Designing a minibinder against 5-carboxymethyl-2-hydroxymuconate isomerase

The target is 5-carboxymethyl-2-hydroxymuconate isomerase from Hahella.

Target sequence: MPHLTLEYTSNLRGAADFQRLFNDIHTRMMSTGEFSLNDIKSRAYEATEYVIGDGDIGRSFVHLKVALLAGRSQEQKQLVGDLCLQALREAYQKELLSGDCQLCVELLDIHRENYFKALA

Starting minibinder sequence: MSPEQRALEEERAVAFRAYVATLAMSRDVDEEIEENGPTEETREALLMLMEIAEPLSERTQELTAELRQ

This is the structural model for those sequences.
């Protein structure tokens, strides 16, 4: 059920290896004991059109949305968010330390009654 | 559960709890940066926490994979 959607500003193009990053995130999520590896689906999108604050061209961001089935406690969601943010910090360490990149993780609820899946 | 598997699970639990503690500390530093802006001190704190967290994360992941086999 987990769906991960990563958006990044185009000035970060090539800064991360998304295959390595998503496999790393999936492995970290497995350490919680809460997920089935085969259910975790991740994808990345580049924002070619973006503005941050006053439009300073040197700024960048990464925004990872992590959609999980509803019903988890805030503590469980916080753990997943912490694990994901750490993976982003490692993948974008150079950019983060420059002071011009923000790394953001957001947890979202999937309501089971609104989620449909087919598997054969 | 074999004594060997129980010992591995205990080691995993200790490593994971220590790892989670480093994440909580990193979150405290992130909150300081959000409130007061980054400083050389908060940068150094994040780098140190990343160094402490890395082996704990690696060990937790190794044991998680081993226990699944």
């Amino acid at each position: 059920m987990p769906h991960l959607t990563l958006e990044y500003t185009s000035n970060l193009r090539g800064a991360a290896d998304f295959q390595r990053l998503f496999n790393d995130i999936h492995t970290r999520m497995m350490s919680t004991g809460e997920f089935s590896l085969n259910d975790i689906k991740s994808r990345a999108y580049e924002a070619t059109e973006y503005v941050i604050g006053d439009g300073d061209i040197g700024r960048s961001f990464v925004h990872l949305k992590v959609a999980l089935l509803a019903g988890r406690s805030q503590e469980q969601k916080q753990l997943v968010g912490d694990l994901c943010l750490q993976a982003l910090r490692e993948a974008y360490q150079k950019e983060l330390l420059s002071g011009d990149c923000q790394l953001c993780v957001e947890l979202l609820d999937i309501h089971r009654e609104n989620y449909f899946k087919a598997l054969a | 559960m074999s004594p060997e598997q129980r010992a591995l699970e205990e080691e995993r639990a200790v490593a994971f709890r220590a790892y989670v503690a480093t994440l909580a500390m990193s979150r405290d530093v992130d909150e300081e940066i959000e409130e007061n802006g980054p400083t050389e001190e908060t940068r150094e704190a994040l780098l140190m926490l990343m160094e402490i967290a890395e082996p704990l994360s690696e060990r937790t992941q190794e044991l998680t994979a081993e226990l699944r086999q």

Every structure, contact and outcome below was computed; none was measured in a laboratory.

1. The starting design served as the first working design, and the first substitution was L47M, in the binder's second helix. Leu47 had rested against the target's Leu97. By the score, the variant was level with the working design, which was kept. The position of Met47 was too uncertain for its contacts to be read. Methionine is also nonpolar and similar in size to leucine, which may be why so little changed.

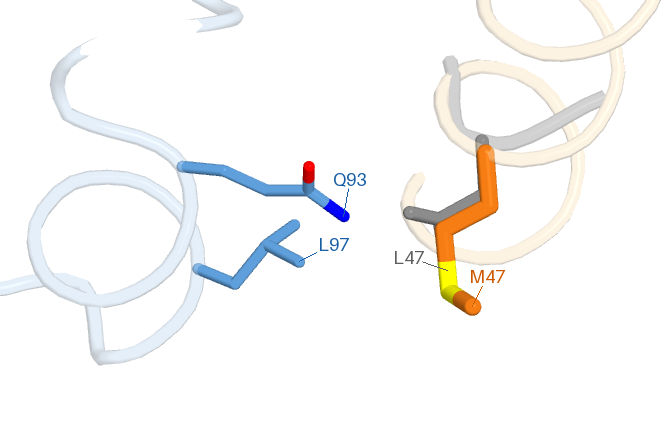
Close-up of L47M, with the old side chain in gray, the new one in orange and target residues Gln93 and Leu97 in blue. These views use one predicted model apiece and draw its polar contacts as dashes; a bond that most other predictions lack is treated as absent in the text.

2. The next variant carried V20I, in the binder's first helix. Val20 had lain against the target's Leu79. The two designs were on a par by the score, and the working design stayed as it was. Ile20 kept the contact with Leu79. Isoleucine is only slightly larger than valine and just as nonpolar, so it probably offered Leu79 much the same surface.

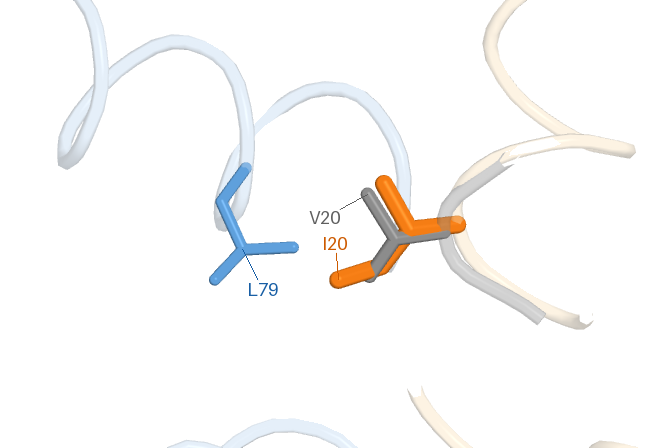
Close-up of V20I beside the target's Leu79.

3. Three substitutions came together here: R27H in the first helix, and M50K and Q61S in the second. Arg27 had touched the target's Gln78 and formed a salt bridge with its Asp82. Met50 had covered Arg89, Glu90 and Gln93, and Gln61 had touched Thr27. The variant was inferior by the score and was dropped. None of the three new side chains was placed reliably. Histidine is shorter than arginine and often uncharged, so a weaker pairing with Asp82 may have contributed, but the three effects cannot be separated.

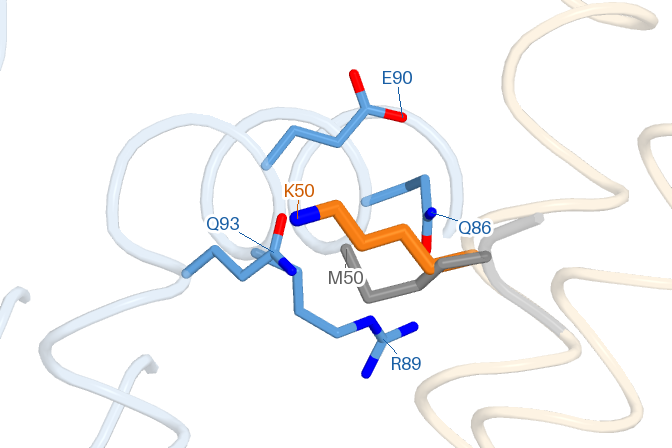
Close-up of M50K, with the variant laid onto the earlier design's pose, near target residues Gln86, Arg89, Glu90 and Gln93.

4. This variant combined L23R in the first helix with R43W and T60Q in the second. Leu23 had nestled among the target's Asp82, Leu83 and Gln86. The side chain of Arg43 had hydrogen-bonded to the backbone of Leu97 and lain against that residue, while Thr60 had only grazed Ser31. By the score the result was inferior, and the working design was retained. The model gave no dependable placement for the new residues. Arginine at position 23 would set a charge beside the nonpolar Leu83, a plausible cost, though the other two changes may have mattered as well.

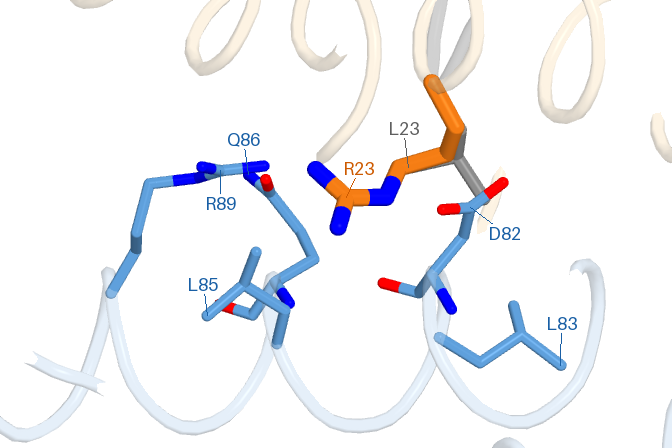
Close-up of L23R, with the variant laid onto the earlier design's pose, near target residues Asp82, Leu83, Leu85, Gln86 and Arg89.

5. A single substitution followed, F16H, in the first helix. Phe16 had sat against the target's Ser31 and Leu79. The variant proved inferior by the score, so phenylalanine stayed. His16 had no well-defined position in the model. Because nothing else changed, the loss belongs to this substitution. Histidine is smaller and more polar than phenylalanine, which probably made it a poorer partner for Leu79.

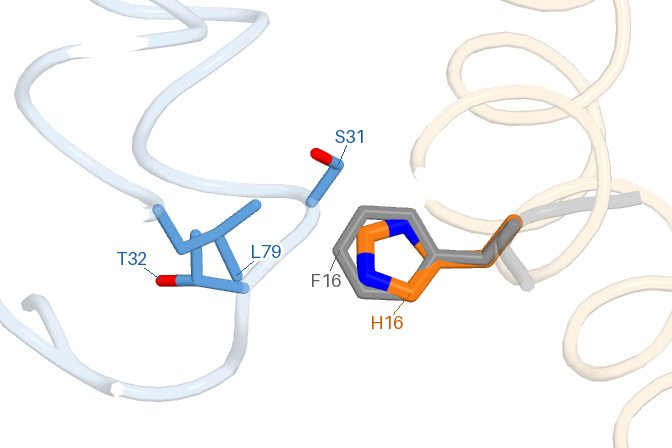
Close-up of F16H near target residues Ser31, Thr32 and Leu79.

6. E44A changed a second-helix residue, Glu44, that had made no lasting contact with the target. Neither design was superior by the score, and the working design was left unchanged. Ala44 could not be placed with certainty. With no target contact to lose, a neutral result is unsurprising.

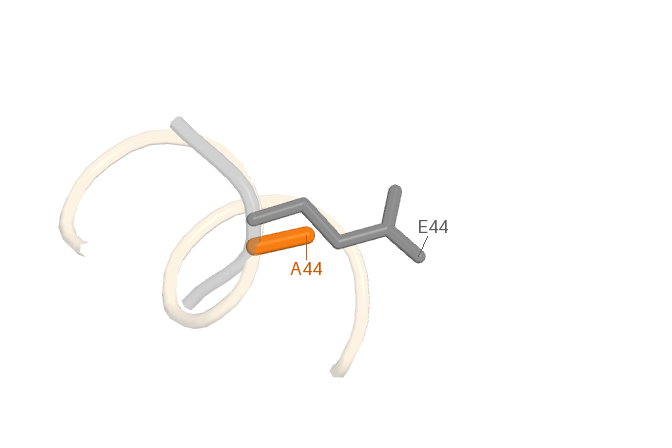
Close-up of E44A, with no target residue close enough to be drawn.

7. Q61N shortened a second-helix side chain while keeping its amide group. Gln61 had touched the target's Thr27. There was no real difference by the score, and glutamine was kept. Asn61 still reached Thr27. The shared polar chemistry of the two residues may explain why the shorter one was tolerated.

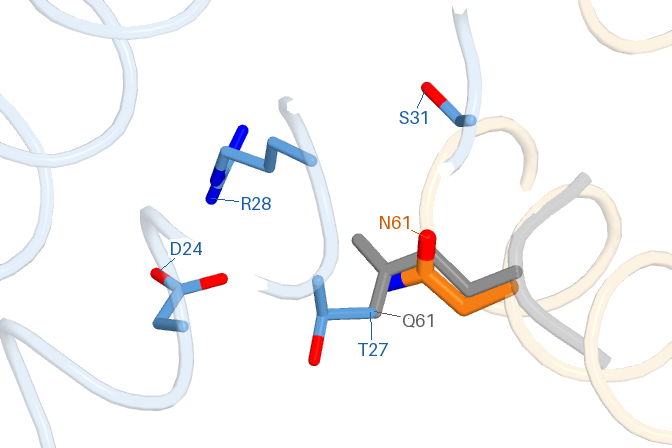
Close-up of Q61N near target residues Asp24, Thr27, Arg28 and Ser31.

8. Three first-helix substitutions were tested at once: F16Y, L23M and D30N. In the working design, Phe16 met the target's Ser31 and Leu79, Leu23 met Asp82, Leu83 and Gln86, and Asp30 formed a salt bridge with Arg89. The variant was inferior by the score and went no further. All three replacements were left without a trustworthy placement. Asparagine has no charge and cannot form a salt bridge with Arg89, which is one likely cost, but with three changes made together it is impossible to say which did the harm.

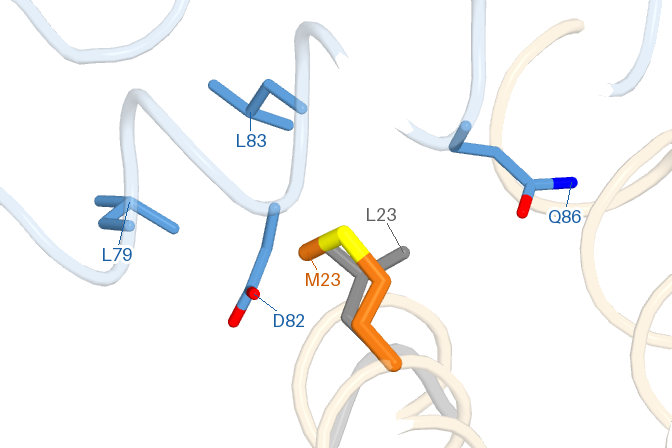
Close-up of L23M near target residues Leu79, Asp82, Leu83 and Gln86.

9. L47R returned to the second-helix position where leucine had rested against the target's Leu97, this time bringing in a long, positively charged side chain. By the score it matched the working design, which again stayed in place. The contacts of Arg47 could not be read reliably. Since methionine was neutral here too, the contact with Leu97 probably contributed little to the prediction.

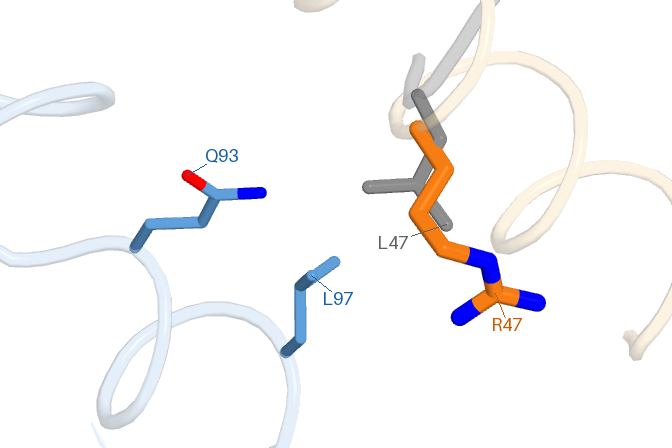
Close-up of L47R near target residues Gln93 and Leu97.

10. This variant joined S26E in the first helix to M50V and Q61Y in the second. Ser26 had just brushed the target's Arg89, Met50 had covered Arg89, Glu90 and Gln93, and Gln61 had touched Thr27. The combination was inferior by the score and was set aside. None of the new side chains settled into a clear position. Valine is smaller than methionine and so had less surface to offer at position 50, a possible cause that cannot be separated from the other two changes.

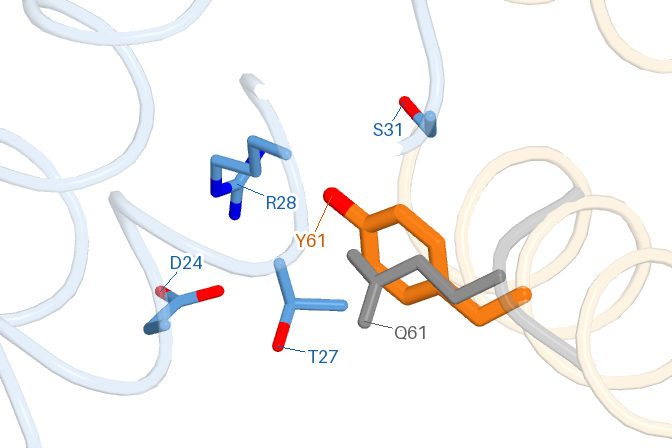
Close-up of Q61Y near target residues Asp24, Thr27, Arg28 and Ser31.

11. Here R12K and F16R, both in the first helix, were combined with M50K in the second. The side chain of Arg12 had hydrogen-bonded to the backbone of the target's Ser31. Phe16 had lain against Ser31 and Leu79, and Met50 against Arg89, Glu90 and Gln93. By the score the variant was inferior, and it was not carried forward. The model was unsure of all three new side chains. Arginine at position 16 would place a charge near the nonpolar Leu79, which probably hurt, though the blame may be shared.

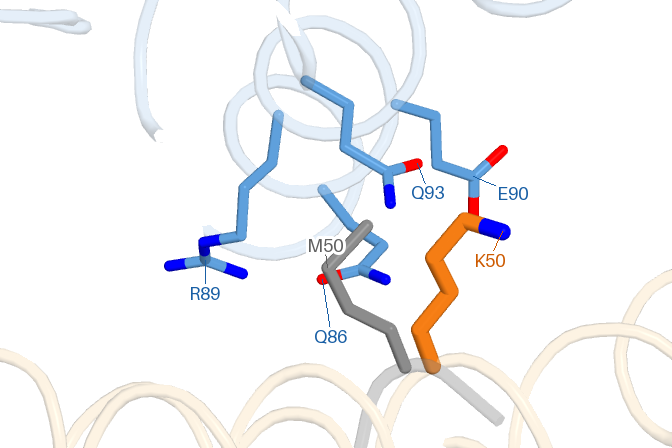
Close-up of M50K near target residues Gln86, Arg89, Glu90 and Gln93.

12. R12W replaced the same first-helix arginine, whose side chain had hydrogen-bonded to the backbone of the target's Ser31, with a large aromatic residue. The variant was superior by the score and became the working design. Trp12 lost that hydrogen bond but lay against Ser31. Its broad aromatic surface may have more than made up for the loss, although a single contact residue explains the gain only in part.

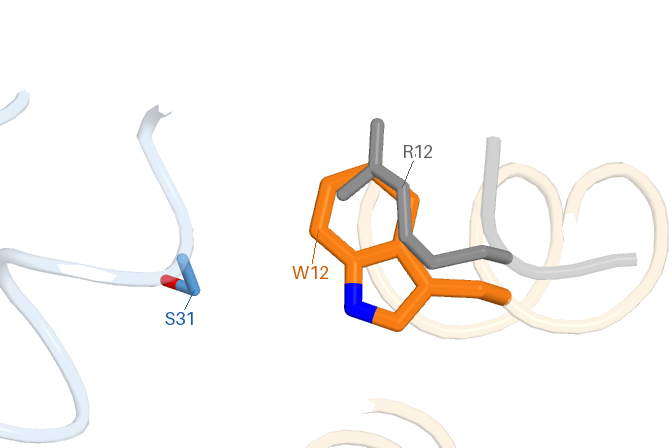
Close-up of R12W beside the target's Ser31.

13. Three substitutions were made in the new working design: L23H in the first helix, and M50L and R68N in the second. Leu23 still met the target's Asp82, Leu83 and Gln86. Met50 now lay against Arg89 and Gln93, and Arg68 no longer had a stable target contact. The variant was far inferior by the score, and the working design was kept. No new side chain had a position worth interpreting. Histidine is more polar than leucine and probably suited Leu83 less well, but the large loss cannot be assigned to it alone.

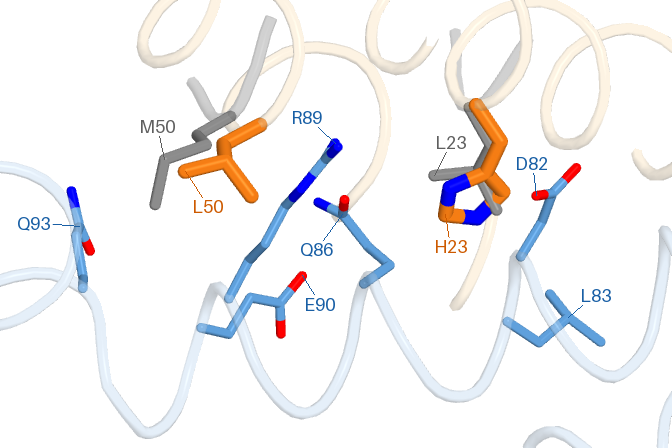
Close-up of L23H and M50L near target residues Asp82, Leu83, Gln86, Arg89, Glu90 and Gln93.

14. T64F put a large aromatic residue in the second helix, where Thr64 had made no firm contact with the target. The variant was superior by the score and was carried forward. Phe64 now covered the target's Met30 and Ser31. As the only change, it earns the credit, and the likely reason is the nonpolar surface it offered to Met30.

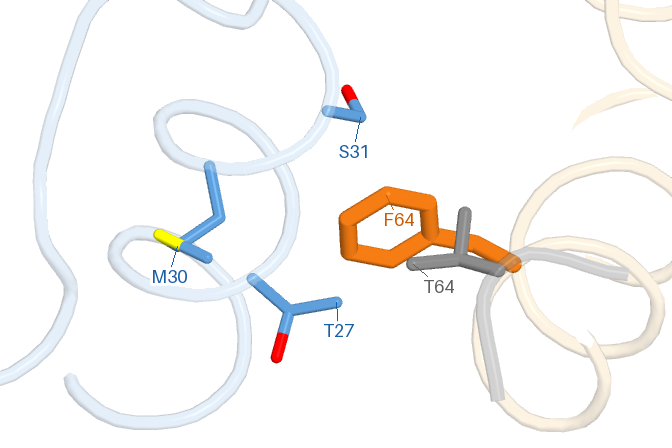
Close-up of T64F near target residues Thr27, Met30 and Ser31.

15. L8T made a first-helix residue more polar. Leu8 had no lasting contact with the target. The outcome was even by the score, and the working design did not change. Thr8 made no lasting contact either, which fits the lack of effect.

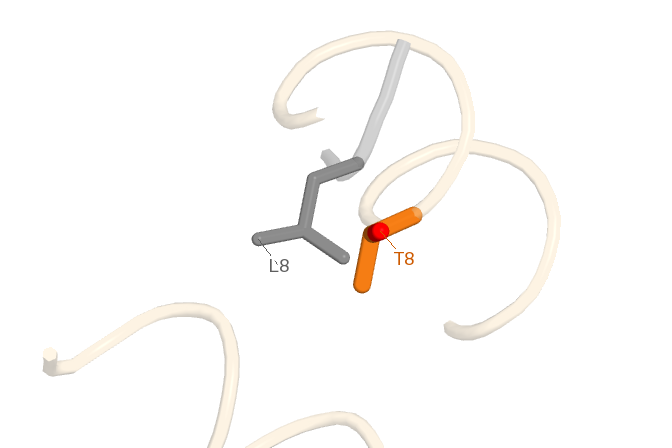
Close-up of L8T, with no target residue close enough to be drawn.

16. This variant combined Y19L in the first helix with M50F and E54S in the second. Tyr19 had hydrogen-bonded to the target's Arg28 and touched Leu83. Met50 had been left with Gln93 alone, and Glu54 had no stable contact. By the score the variant was far superior, and it became the working design. Leu19 only skimmed Leu83, but Phe50 covered Arg89, Glu90 and Gln93, and Ser54 made slight contact with Gln86 and Glu90. The binder's Ser57, itself unchanged, gained hydrogen bonds to Arg28 and Glu90. Phenylalanine's larger surface at position 50 may have helped, but the gain belongs to the three substitutions together.

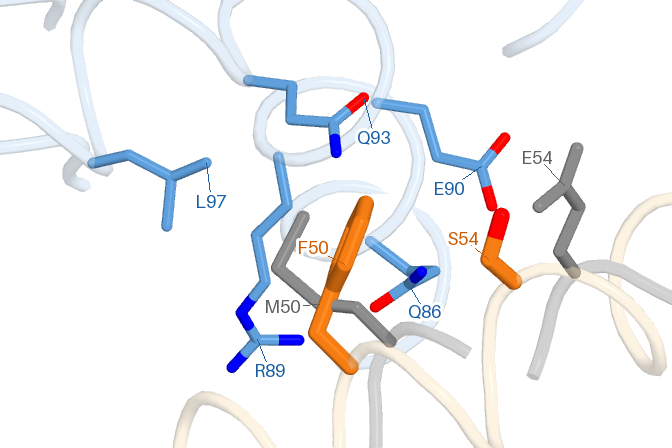
Close-up of M50F and E54S near target residues Gln86, Arg89, Glu90, Gln93 and Leu97.

17. I52K introduced a positive charge in the second helix, at a residue with no firm target contact. The score separated the two designs by nothing meaningful, and isoleucine stayed. Lys52 did not establish a contact either, so the interface had little reason to respond.

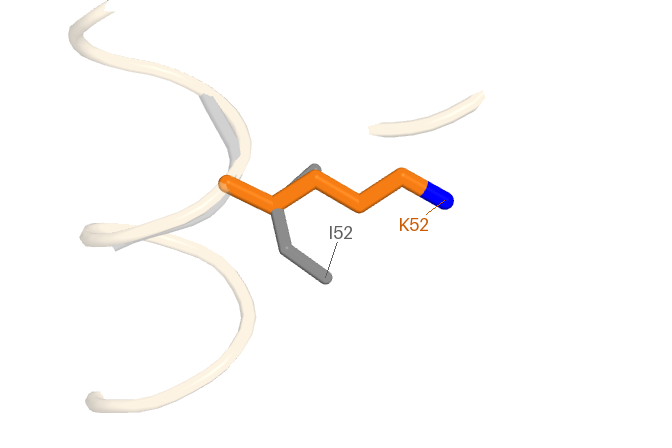
Close-up of I52K, with no target residue close enough to be drawn.

18. This variant combined V20A in the first helix with E40R and Q61V in the second. Val20 had lain against the target's Leu79, Glu40 had no stable contact, and Gln61 by now hydrogen-bonded to Asp24. The variant was inferior by the score, and the working design stood. Ala20 barely met Leu79, Arg40 remained without a stable contact, and Val61 only brushed Asp24 and Thr27. Valine's side chain cannot hydrogen-bond, so losing the link to Asp24 is one plausible cause, alongside the weaker contact at position 20.

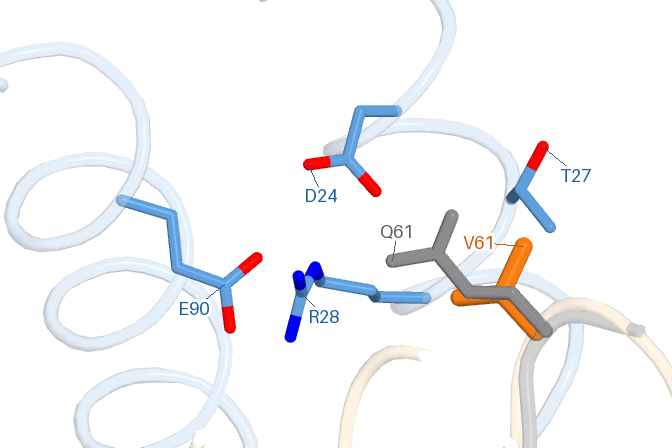
Close-up of Q61V near target residues Asp24, Thr27, Arg28 and Glu90.

The overall best was therefore the design carrying R12W, T64F, Y19L, M50F and E54S, which was far superior to the starting design by the score.

Final minibinder sequence: MSPEQRALEEEWAVAFRALVATLAMSRDVDEEIEENGPTEETREALLMLFEIASPLSERTQELFAELRQ

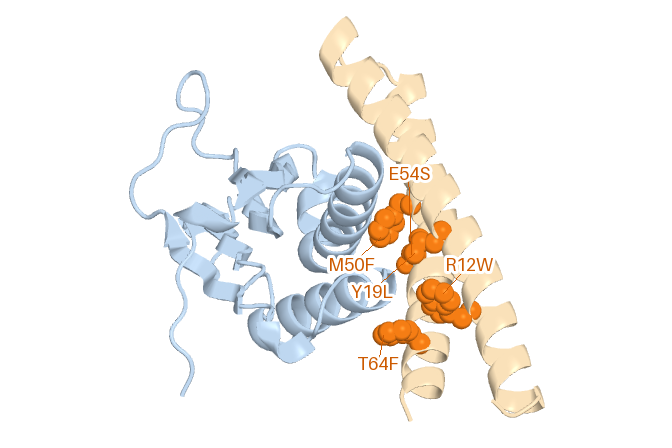
The whole final complex, with the target in pale blue, the binder in pale orange and the side chains that differ from the start shown as orange spheres.

What this target wants from a binder

The predictions favor broad aromatic side chains where the binder can cover the target's helices. Phe64 over Thr27, Met30 and Ser31 has the clearest support, together with Trp12 against Ser31, since each was tested alone. Phe50 across Arg89, Glu90 and Gln93 looks promising, but it arrived with two other changes. Lysine, valine and leucine at that position appeared only in inferior combinations.

In the first helix, the predictions favor keeping Phe16, because histidine alone was inferior there. Tyrosine and arginine also failed at that position, though in company. Leu23 fits a partly nonpolar spot around Leu83, and every variant that replaced it lost, always alongside other changes. Position 20 accepted valine or isoleucine against Leu79, while alanine came with a loss.

Charge and polarity matter at particular points. Arg27 pairs with the target's Asp82 and Asp30 with its Arg89, so keeping both charges is the cautious choice, although neither was tested alone. Ser57 reaches Arg28 and Glu90, and Gln61 reaches Asp24. Asparagine was tolerated at position 61 in the starting design, before that hydrogen bond appeared.

What to avoid, on this evidence, is placing polar or charged groups against Leu79 and Leu83, or trimming side chains that cover the target. Positions 8, 44, 47 and 52 were insensitive to the single changes tried, so they offer freedom but little expected gain in binding.